Side-chain swaps in a minibinder against 2-C-methyl-D-erythritol 2,4-cyclodiphosphate synthase

The target was bacterial 2-C-methyl-D-erythritol 2,4-cyclodiphosphate synthase, an enzyme of isoprenoid precursor biosynthesis. The site combined helices, a short stretch of strand and neighbouring loops, with both nonpolar and charged side chains.

Target sequence: MRIGTGYDVHRLTEDRKLILGGVEIPYEKGLLGHSDADVLLHAIMDALLGAAALGDIGRHFPDTDEAYKGASSMKLLERVGELVARELYVISNIDATVIAQRPKLAPYIEEMRDNVAGALGIRKDQVNIKATTEEGLGFTGSGQGIAAQAAACLETIANYSYEPRLEQERESGGPGCASCSGCPRQSGQ

Starting sequence of the 63-residue, three-helix binder: DEEEIEIIVAMIEFVQRLRANGSPEDEEKYRQLMRALKEVVKKYENGEDISELVEEFAEMANQ

Structure prediction before any mutation:
């Protein structure tokens, strides 16, 4: 089991589209950044890279690299999935939180989960996304920006256990990530 | 070797997408391919030739 975390923040500004988890959300403001400024995907990418000990987004996608100029954050996420696989890891699960006072994000969460799972080639039940406010406090609570945090769990291929769909798999007695790989999958298991 | 790691990455991605599709008929295929993939990775990490195991994986994947 390997764990990584990610955190990212972007300022809300006028005349920008609001894109979170690859979903364009109707709102009067959007996030300021070099690309689509998808703060949720950036946090997820940093969590995955951190779990693999591969550094962060800036190390792999520097602003000076013309190859990624204009690339969507969803395309970068696909590349991060490949980088993780090149280290001979598999993704166990991802848990992420978007911290936004407005707009309400609940109607878009399921599509965000679908987009992240699709980009990484994993099941939807391996991706959880939550939204919360800051109670009107600070830059997120005052509507100046949106933050996201994420955690990712990776397993080595050698240690990865498959789970029978019709039988409950006994916990293997391995260190902490066994519960992540054994988590119930609600989507069509 | 860079060529070998690219093949292994493709195998990982195939197994992950097979599981993500969620068909009950694919569950046994997934288990067989995952066992084969673990053996490929073991040999690769030991610096051993993986050609035979990669071919076996490909045959299972096409069934």
């Amino acid at each position: 089991m390997r764990i990584g975390t990610g955190y990212d923040v972007h300022r809300l500004t006028e005349d920008r589209k609001l894109i979170l988890g690859g979903v364009e959300i109707p709102y009067e403001k959007g996030l300021l950044g070099h690309s689509d400024a998808d703060v949720l995907l950036h946090a997820i990418m940093d969590a995955l890279l951190g779990a693999a000990a591969l550094g962060d987004i800036g190390r792999h996608f520097p602003d000076t690299d013309e190859a990624y100029k204009g690339a969507s954050s969803m395309k970068l996420l696909e590349r991060v999935g490949e980088l993780v696989a090149r280290e001979l890891y598999v993704i166990s699960n991802i848990d992420a939180t978007v911290i936004a006072q407005r707009p309400k994000l609940a109607p878009y969460i399921e599509e965000m989960r679908d987009n992240v799972a699709g980009a990484l080639g994993i099941r939807k039940d391996q991706v959880n996304i939550k939204a919360t406010t800051e109670e009107g406090l600070g830059f997120t609570g005052s509507g100046q920006g949106i933050a996201a945090q994420a955690a990712a769990c990776l397993e080595t291929i050698a240690n990865y256990s498959y789970e029978p769909r019709l039988e409950q798999e006994r916990e293997s007695g391995g260190p902490g990530c066994a519960s992540c790989s054994g988590c119930p999958r609600q989507s069509g298991q | 070797d860079e060529e070998e790691i690219e093949i292994i990455v493709a195998m990982i991605e195939f197994v992950q997408r097979l599981r993500a599709n969620g068909s009950p008929e694919d569950e046994e295929k997934y288990r067989q391919l995952m066992r084969a993939l673990k053996e490929v990775v073991k040999k690769y990490e030991n610096g051993e030739d993986i050609s035979e195991l990669v071919e076996e994986f490909a045959e299972m994947a096409n069934q």

Structures and binding changes alike were computed predictions, not laboratory measurements. Each candidate was made from the best design so far, the incumbent, and compared with it.

Candidate 1 carried E2->D, E6->F and R31->L and was predicted to bind much more weakly. In the binder's first helix, E2 and E6 had both formed salt bridges with target R86. The shorter D2 made no lasting contact, F6 only grazed the arginine, and binder I5 stopped packing against it. In the second helix, L31 still lay against target Y162. The losses around R86 offered the likeliest explanation, although no swap was tested alone.

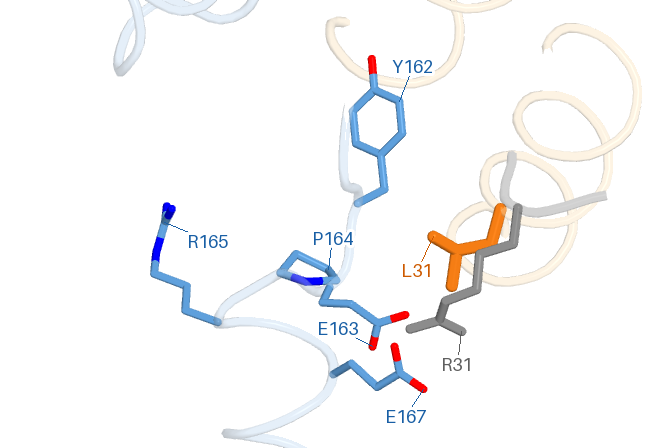
R31->L near target Y162, E163, P164 and R165, with the old side chain in gray, the new one in orange and target residues in blue. Only one of the repeated predictions is pictured each time, with dashes for its possible hydrogen bonds; the discussion ignores those that don't recur across predictions.

Candidate 2 combined Q16->I, K38->D and E45->L and ranked far lower. In the incumbent, K38 had rested on target I157 and hydrogen-bonded to the backbone of target Y160, while E45 lay against target L88 and Q16 skimmed the surface around target V90 and I91. The new complex could not be modelled reliably. Aspartate cannot donate lysine's hydrogen bond, which may have contributed.

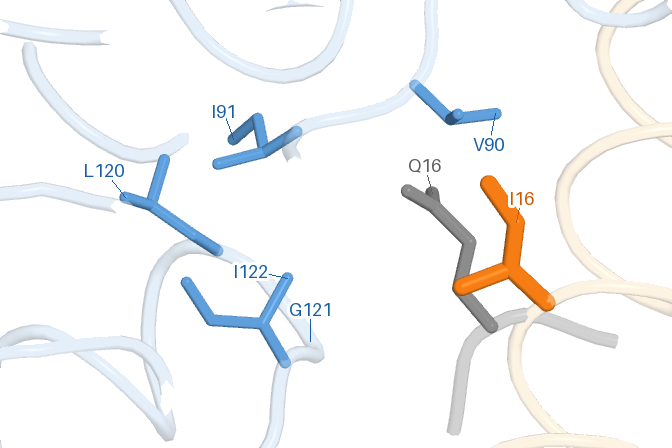
Q16->I beside target V90, I91, L120, G121 and I122.

In candidate 3, S23->Y and R31->L were predicted to impair binding. Binder loop position 23 had no persistent target contact as either residue, and L31 packed against target Y162 as the arginine had. The contacts did not account for the decline.

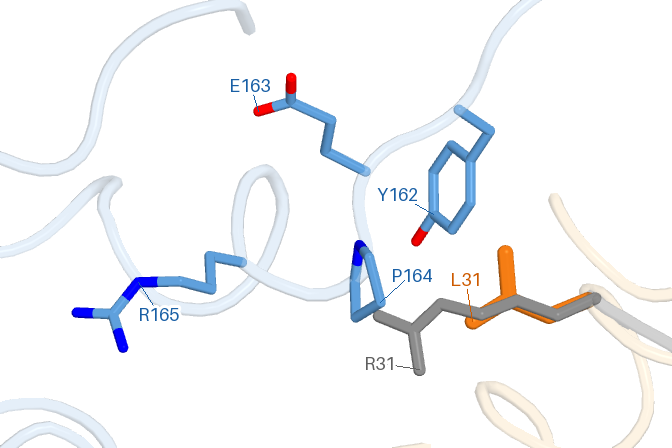
R31->L alongside target Y162, E163, P164 and R165.

With E2->R and I8->T in candidate 4, predicted binding was greatly reduced. The salt bridge from binder position 2 to target R86 disappeared, as did the packing of binder I5 on that arginine. Position 8 merely brushed target L88 before and after. Since neither aspartate nor arginine preserved the bridge, it plausibly required both the charge and the reach of glutamate.

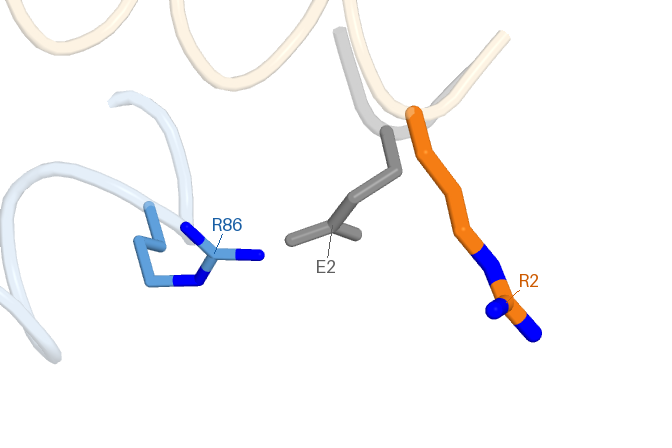
E2->R shown with target R86.

Candidate 5 introduced R31->K, L37->Y and Y44->L and ranked far below the incumbent. The original residues, all in the binder's second helix, had contacted target Y162, I157 and L88, respectively. No dependable binding arrangement emerged for the candidate. A bulkier residue at 37 and a smaller one at 44 may have spoiled the fit of that helix face.

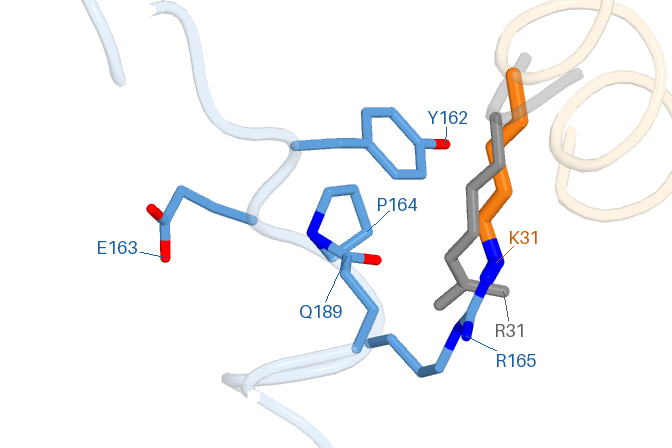
R31->K with target Y162, E163, P164, R165 and Q189.

Candidate 6, with I5->D and Y30->F, was predicted to bind more weakly. Binder I5 had packed against target R86 and L88, whereas D5 only glanced off R86 despite its complementary charge. F30 stayed on target Y162, but binder R31 left that ring and binder E2 lost its salt bridge. This suggested that nonpolar bulk served position 5 better than charge.

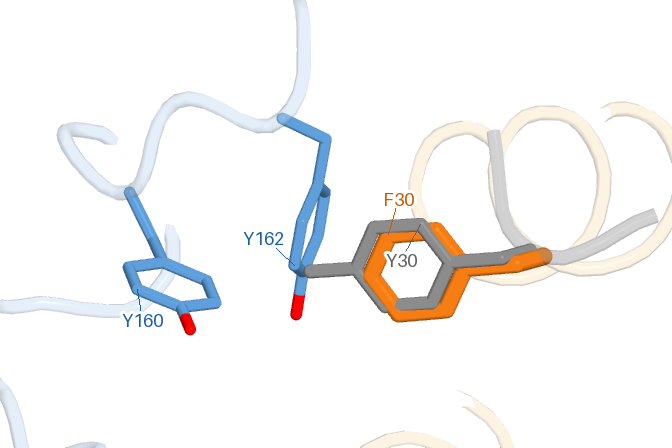
Y30->F next to target Y160 and Y162.

The swaps in candidate 7, I12->V, G22->T and K38->F, were predicted to impair binding severely. Binder I12 had sat against target A85 and I157, loop residue G22 had lightly touched target R165, and K38 had bonded to the target backbone. The candidate's placement was too uncertain to read contacts from. Lost bulk at 12, a less flexible loop and the missing hydrogen-bond donor at 38 were all possible causes.

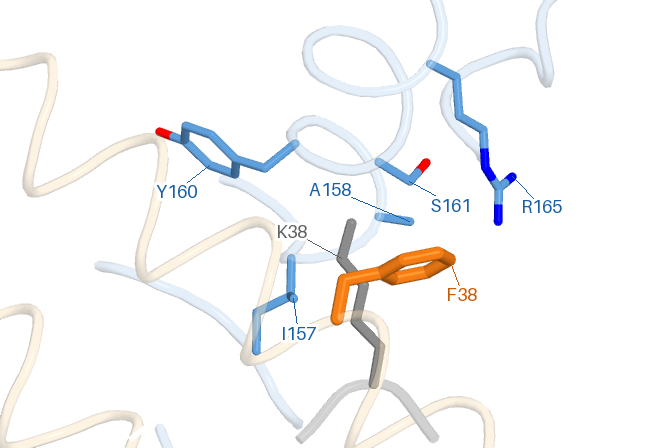
K38->F with target I157, A158, Y160, S161 and R165.

Candidate 8 paired R17->S with K38->F and ranked much lower. Binder R17 had lain over target G121, a contact that serine might be too short to make, and again the binder could not be placed with confidence. Every candidate lacking a basic residue at 38 had now fared this way, which implicated its hydrogen bond to the target Y160 backbone without isolating it.

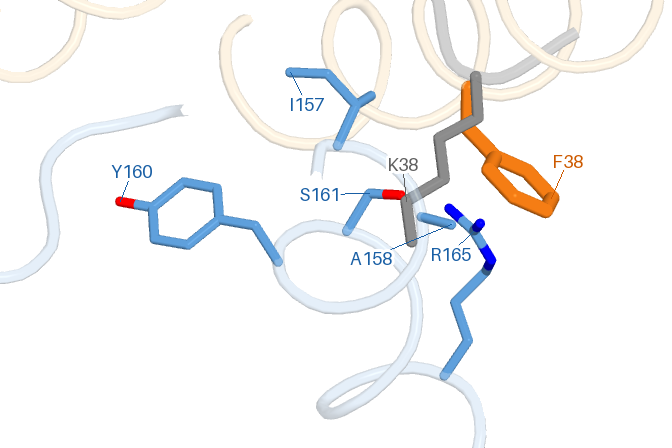
K38->F in the region of target I157, A158, Y160 and S161.

Candidate 9 carried L33->V and M34->L and was predicted to bind more tightly. Both positions lay in the binder's second helix, where 33 made no sustained target contact and 34 packed against target Y160 before and after. Leucine is branched and less flexible than methionine and may have fitted the ring better, though an indirect effect of V33 could not be excluded. This candidate became the incumbent.

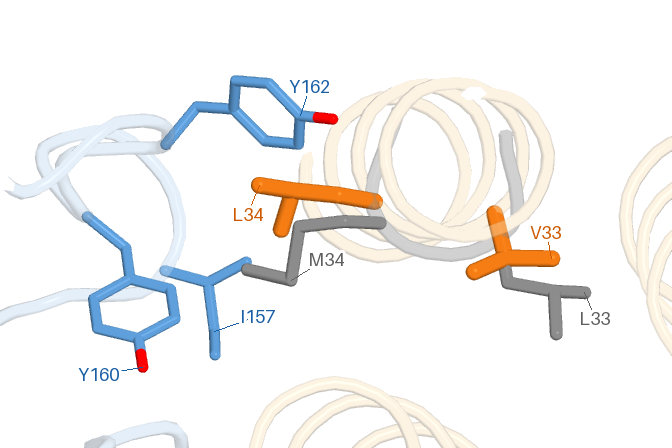
M34->L and L33->V with target I157, Y160 and Y162.

In candidate 10, R19->Y and Y44->M sharply reduced predicted binding. Binder R19 had packed against target R123 and hydrogen-bonded to target Y160. Y19 kept the packing, added contact with target Y162 and bonded to target R165 instead. M44 still met target L88, but binder E45 no longer did. The new contacts at 19 thus did not guarantee improvement, and thinner coverage of L88 may have mattered more.

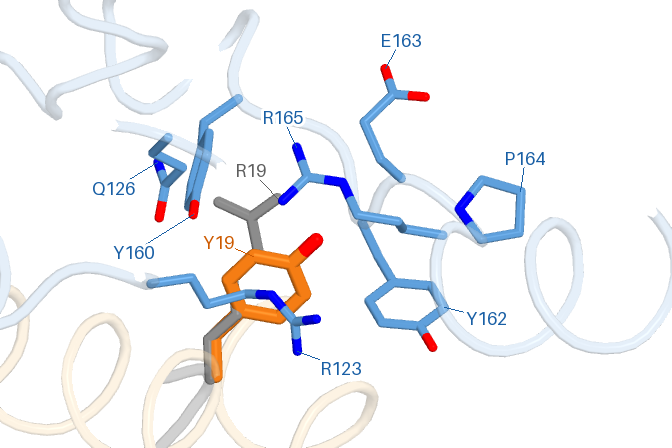
R19->Y among target R123, Y160, Y162 and R165.

Candidate 11 combined G22->N with R31->N and ranked far lower. N22 gained a hydrogen bond to target R123, while nearby binder A20 lost its packing on target I122. Position 31 exchanged a marginal contact with target E163 for one with Y162. Glycine permits unusual backbone angles, so replacing it, here as in candidate 7, may have disturbed the loop after the first helix.

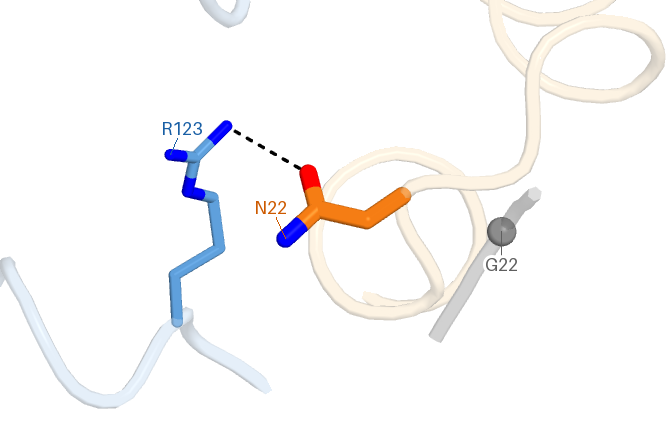
G22->N shown with target R123.

Candidate 12 introduced I5->K, R31->H and K38->R and was predicted to bind far more weakly. K5 retained contact with target R86 but not L88, and H31 only skirted target E163 and P164. R38 still packed on target I157 and bonded to the backbone of both I157 and Y160, while binder Q16 gained a bond to the backbone of target I91. Lost nonpolar packing at position 5 was a plausible cause, as in candidate 6, but the other swaps could also have been costly.

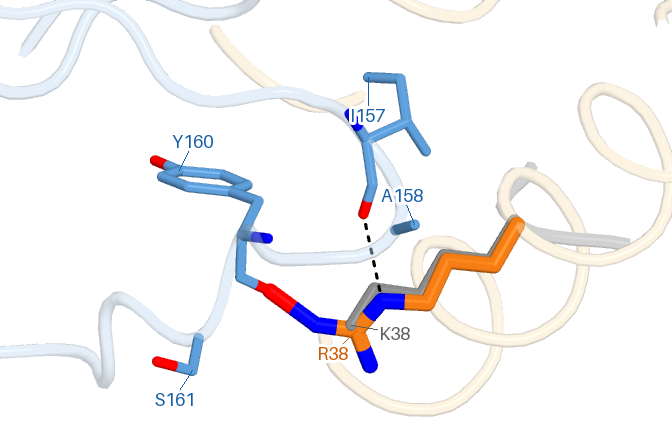
K38->R beside target I157, A158, Y160 and S161.

With V9->T and E13->L in candidate 13, predicted binding was improved. T9, similar in shape to valine, remained against target A85 and R86. Binder E13 had placed a negative charge near target E82, whereas L13 was neutral and packed on A85. Binder Q16 also settled onto target V90 and bonded to the I91 backbone. Replacing repulsion with nonpolar contact was the most evident explanation, although the swaps were not separated. Both were carried forward.

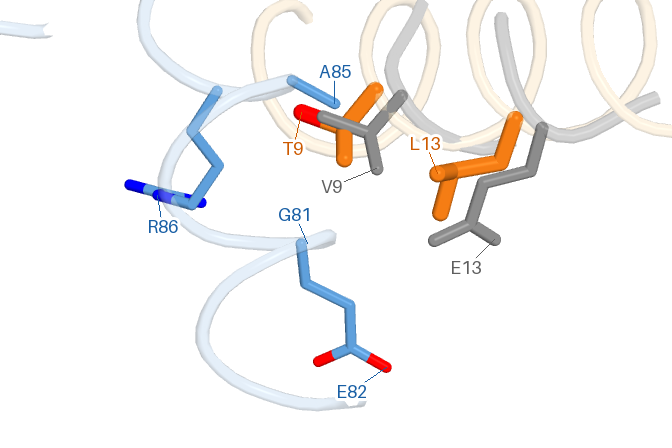
V9->T and E13->L with target G81, E82, A85 and R86.

Candidate 14, with R19->I, E25->G and Y30->R, ranked higher. Binder R19 had contacted target Y160 and the like-charged R123. I19 gave up the R123 contact and the hydrogen bond to Y160, and lay against both target Y160 and Y162. R30 preserved packing on Y162 and added a hydrogen bond to it, and binder K38 gained packing on Y160. Loop position 25 remained without a stable target contact. Fuller engagement of the target tyrosines probably helped, and all three swaps entered the incumbent.

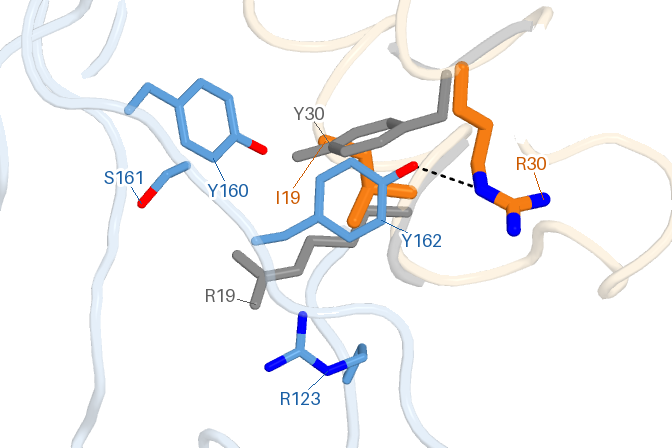
R19->I and Y30->R with target R123, Y160, S161 and Y162.

Candidate 15 carried L18->I, E39->Q and N62->A, and predicted binding was essentially unchanged. These positions, one in each binder helix, made no regular contact with the target before or after, consistent with the neutral result. The swaps were not kept.

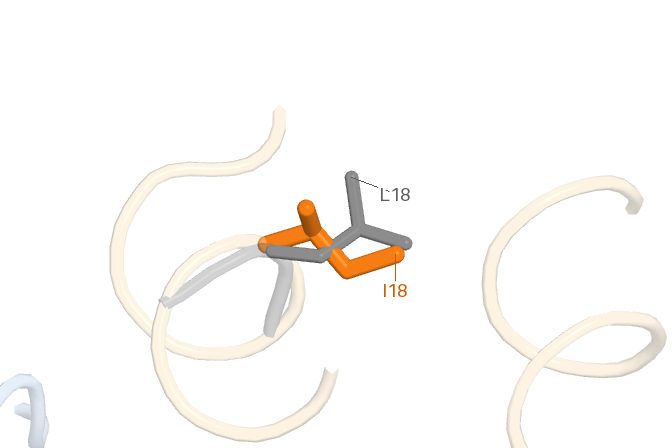
L18->I, with the old binder overlaid on the new pose and no target residue near enough to draw.

Candidate 16 paired E39->Q with E56->Q and ranked about level with the incumbent. The swaps removed negative charges from the binder's second and third helices, at positions that did not engage the target in either form. The incumbent was retained.

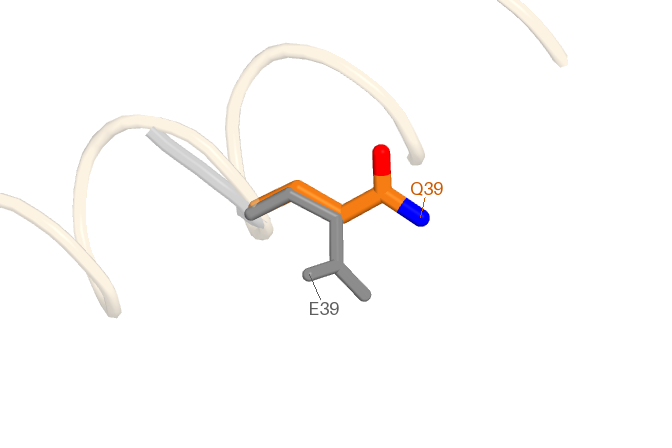
E39->Q, with no target residue within drawing range.

The best design overall was candidate 14, which ranked far higher than the start and had a confidently predicted interface. It carried V9->T, E13->L, R19->I, E25->G, Y30->R, L33->V and M34->L.

Final sequence: DEEEIEIITAMILFVQRLIANGSPGDEEKRRQVLRALKEVVKKYENGEDISELVEEFAEMANQ

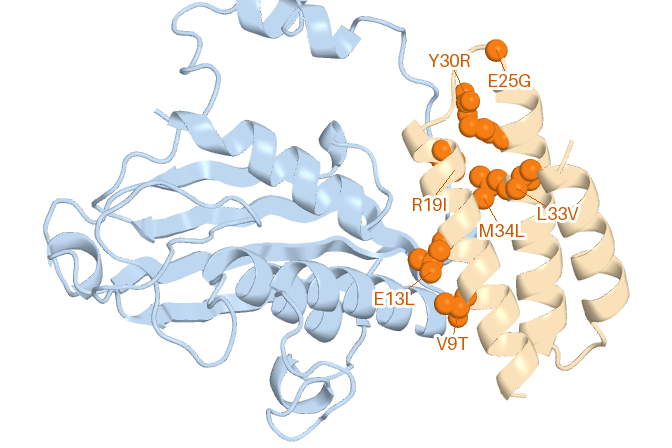
The whole final complex, with the target in pale blue, the binder in pale orange and side chains that differ from the start as orange spheres.

The predictions favored a largely nonpolar face built from the binder's first two helices. On the first, they favored aliphatic I5, I12 and L13 and a compact branched residue at 9 over target A85, R86 and L88, with I19 against target Y160 and Y162 and small A20 against target I122 and R123. On the second, they favored L34 on target Y160, L37 and V41 on target I157, and the larger Y44 and E45 covering target L88.

The favored polar contacts were specific. Binder E2 paired with target R86, and R30 bonded to target Y162. Binder Q16, R17 and K38 supplied long hydrogen-bonding side chains that reached the target backbone at I91, at G118, and at A158 and Y160, respectively.

Because swaps always came in groups, preferences at single positions remained inferences. The predictions tolerated the changes tried at binder positions 18, 39, 56 and 62. They argued against shortening or reversing the acid at 2, placing a charge at 5, leaving an acid at 13 near target E82, and replacing binder G22, K38 or Y44. Every candidate that replaced binder R31 also ranked lower, so the predictions favored keeping that arginine, even though its contacts did not show why.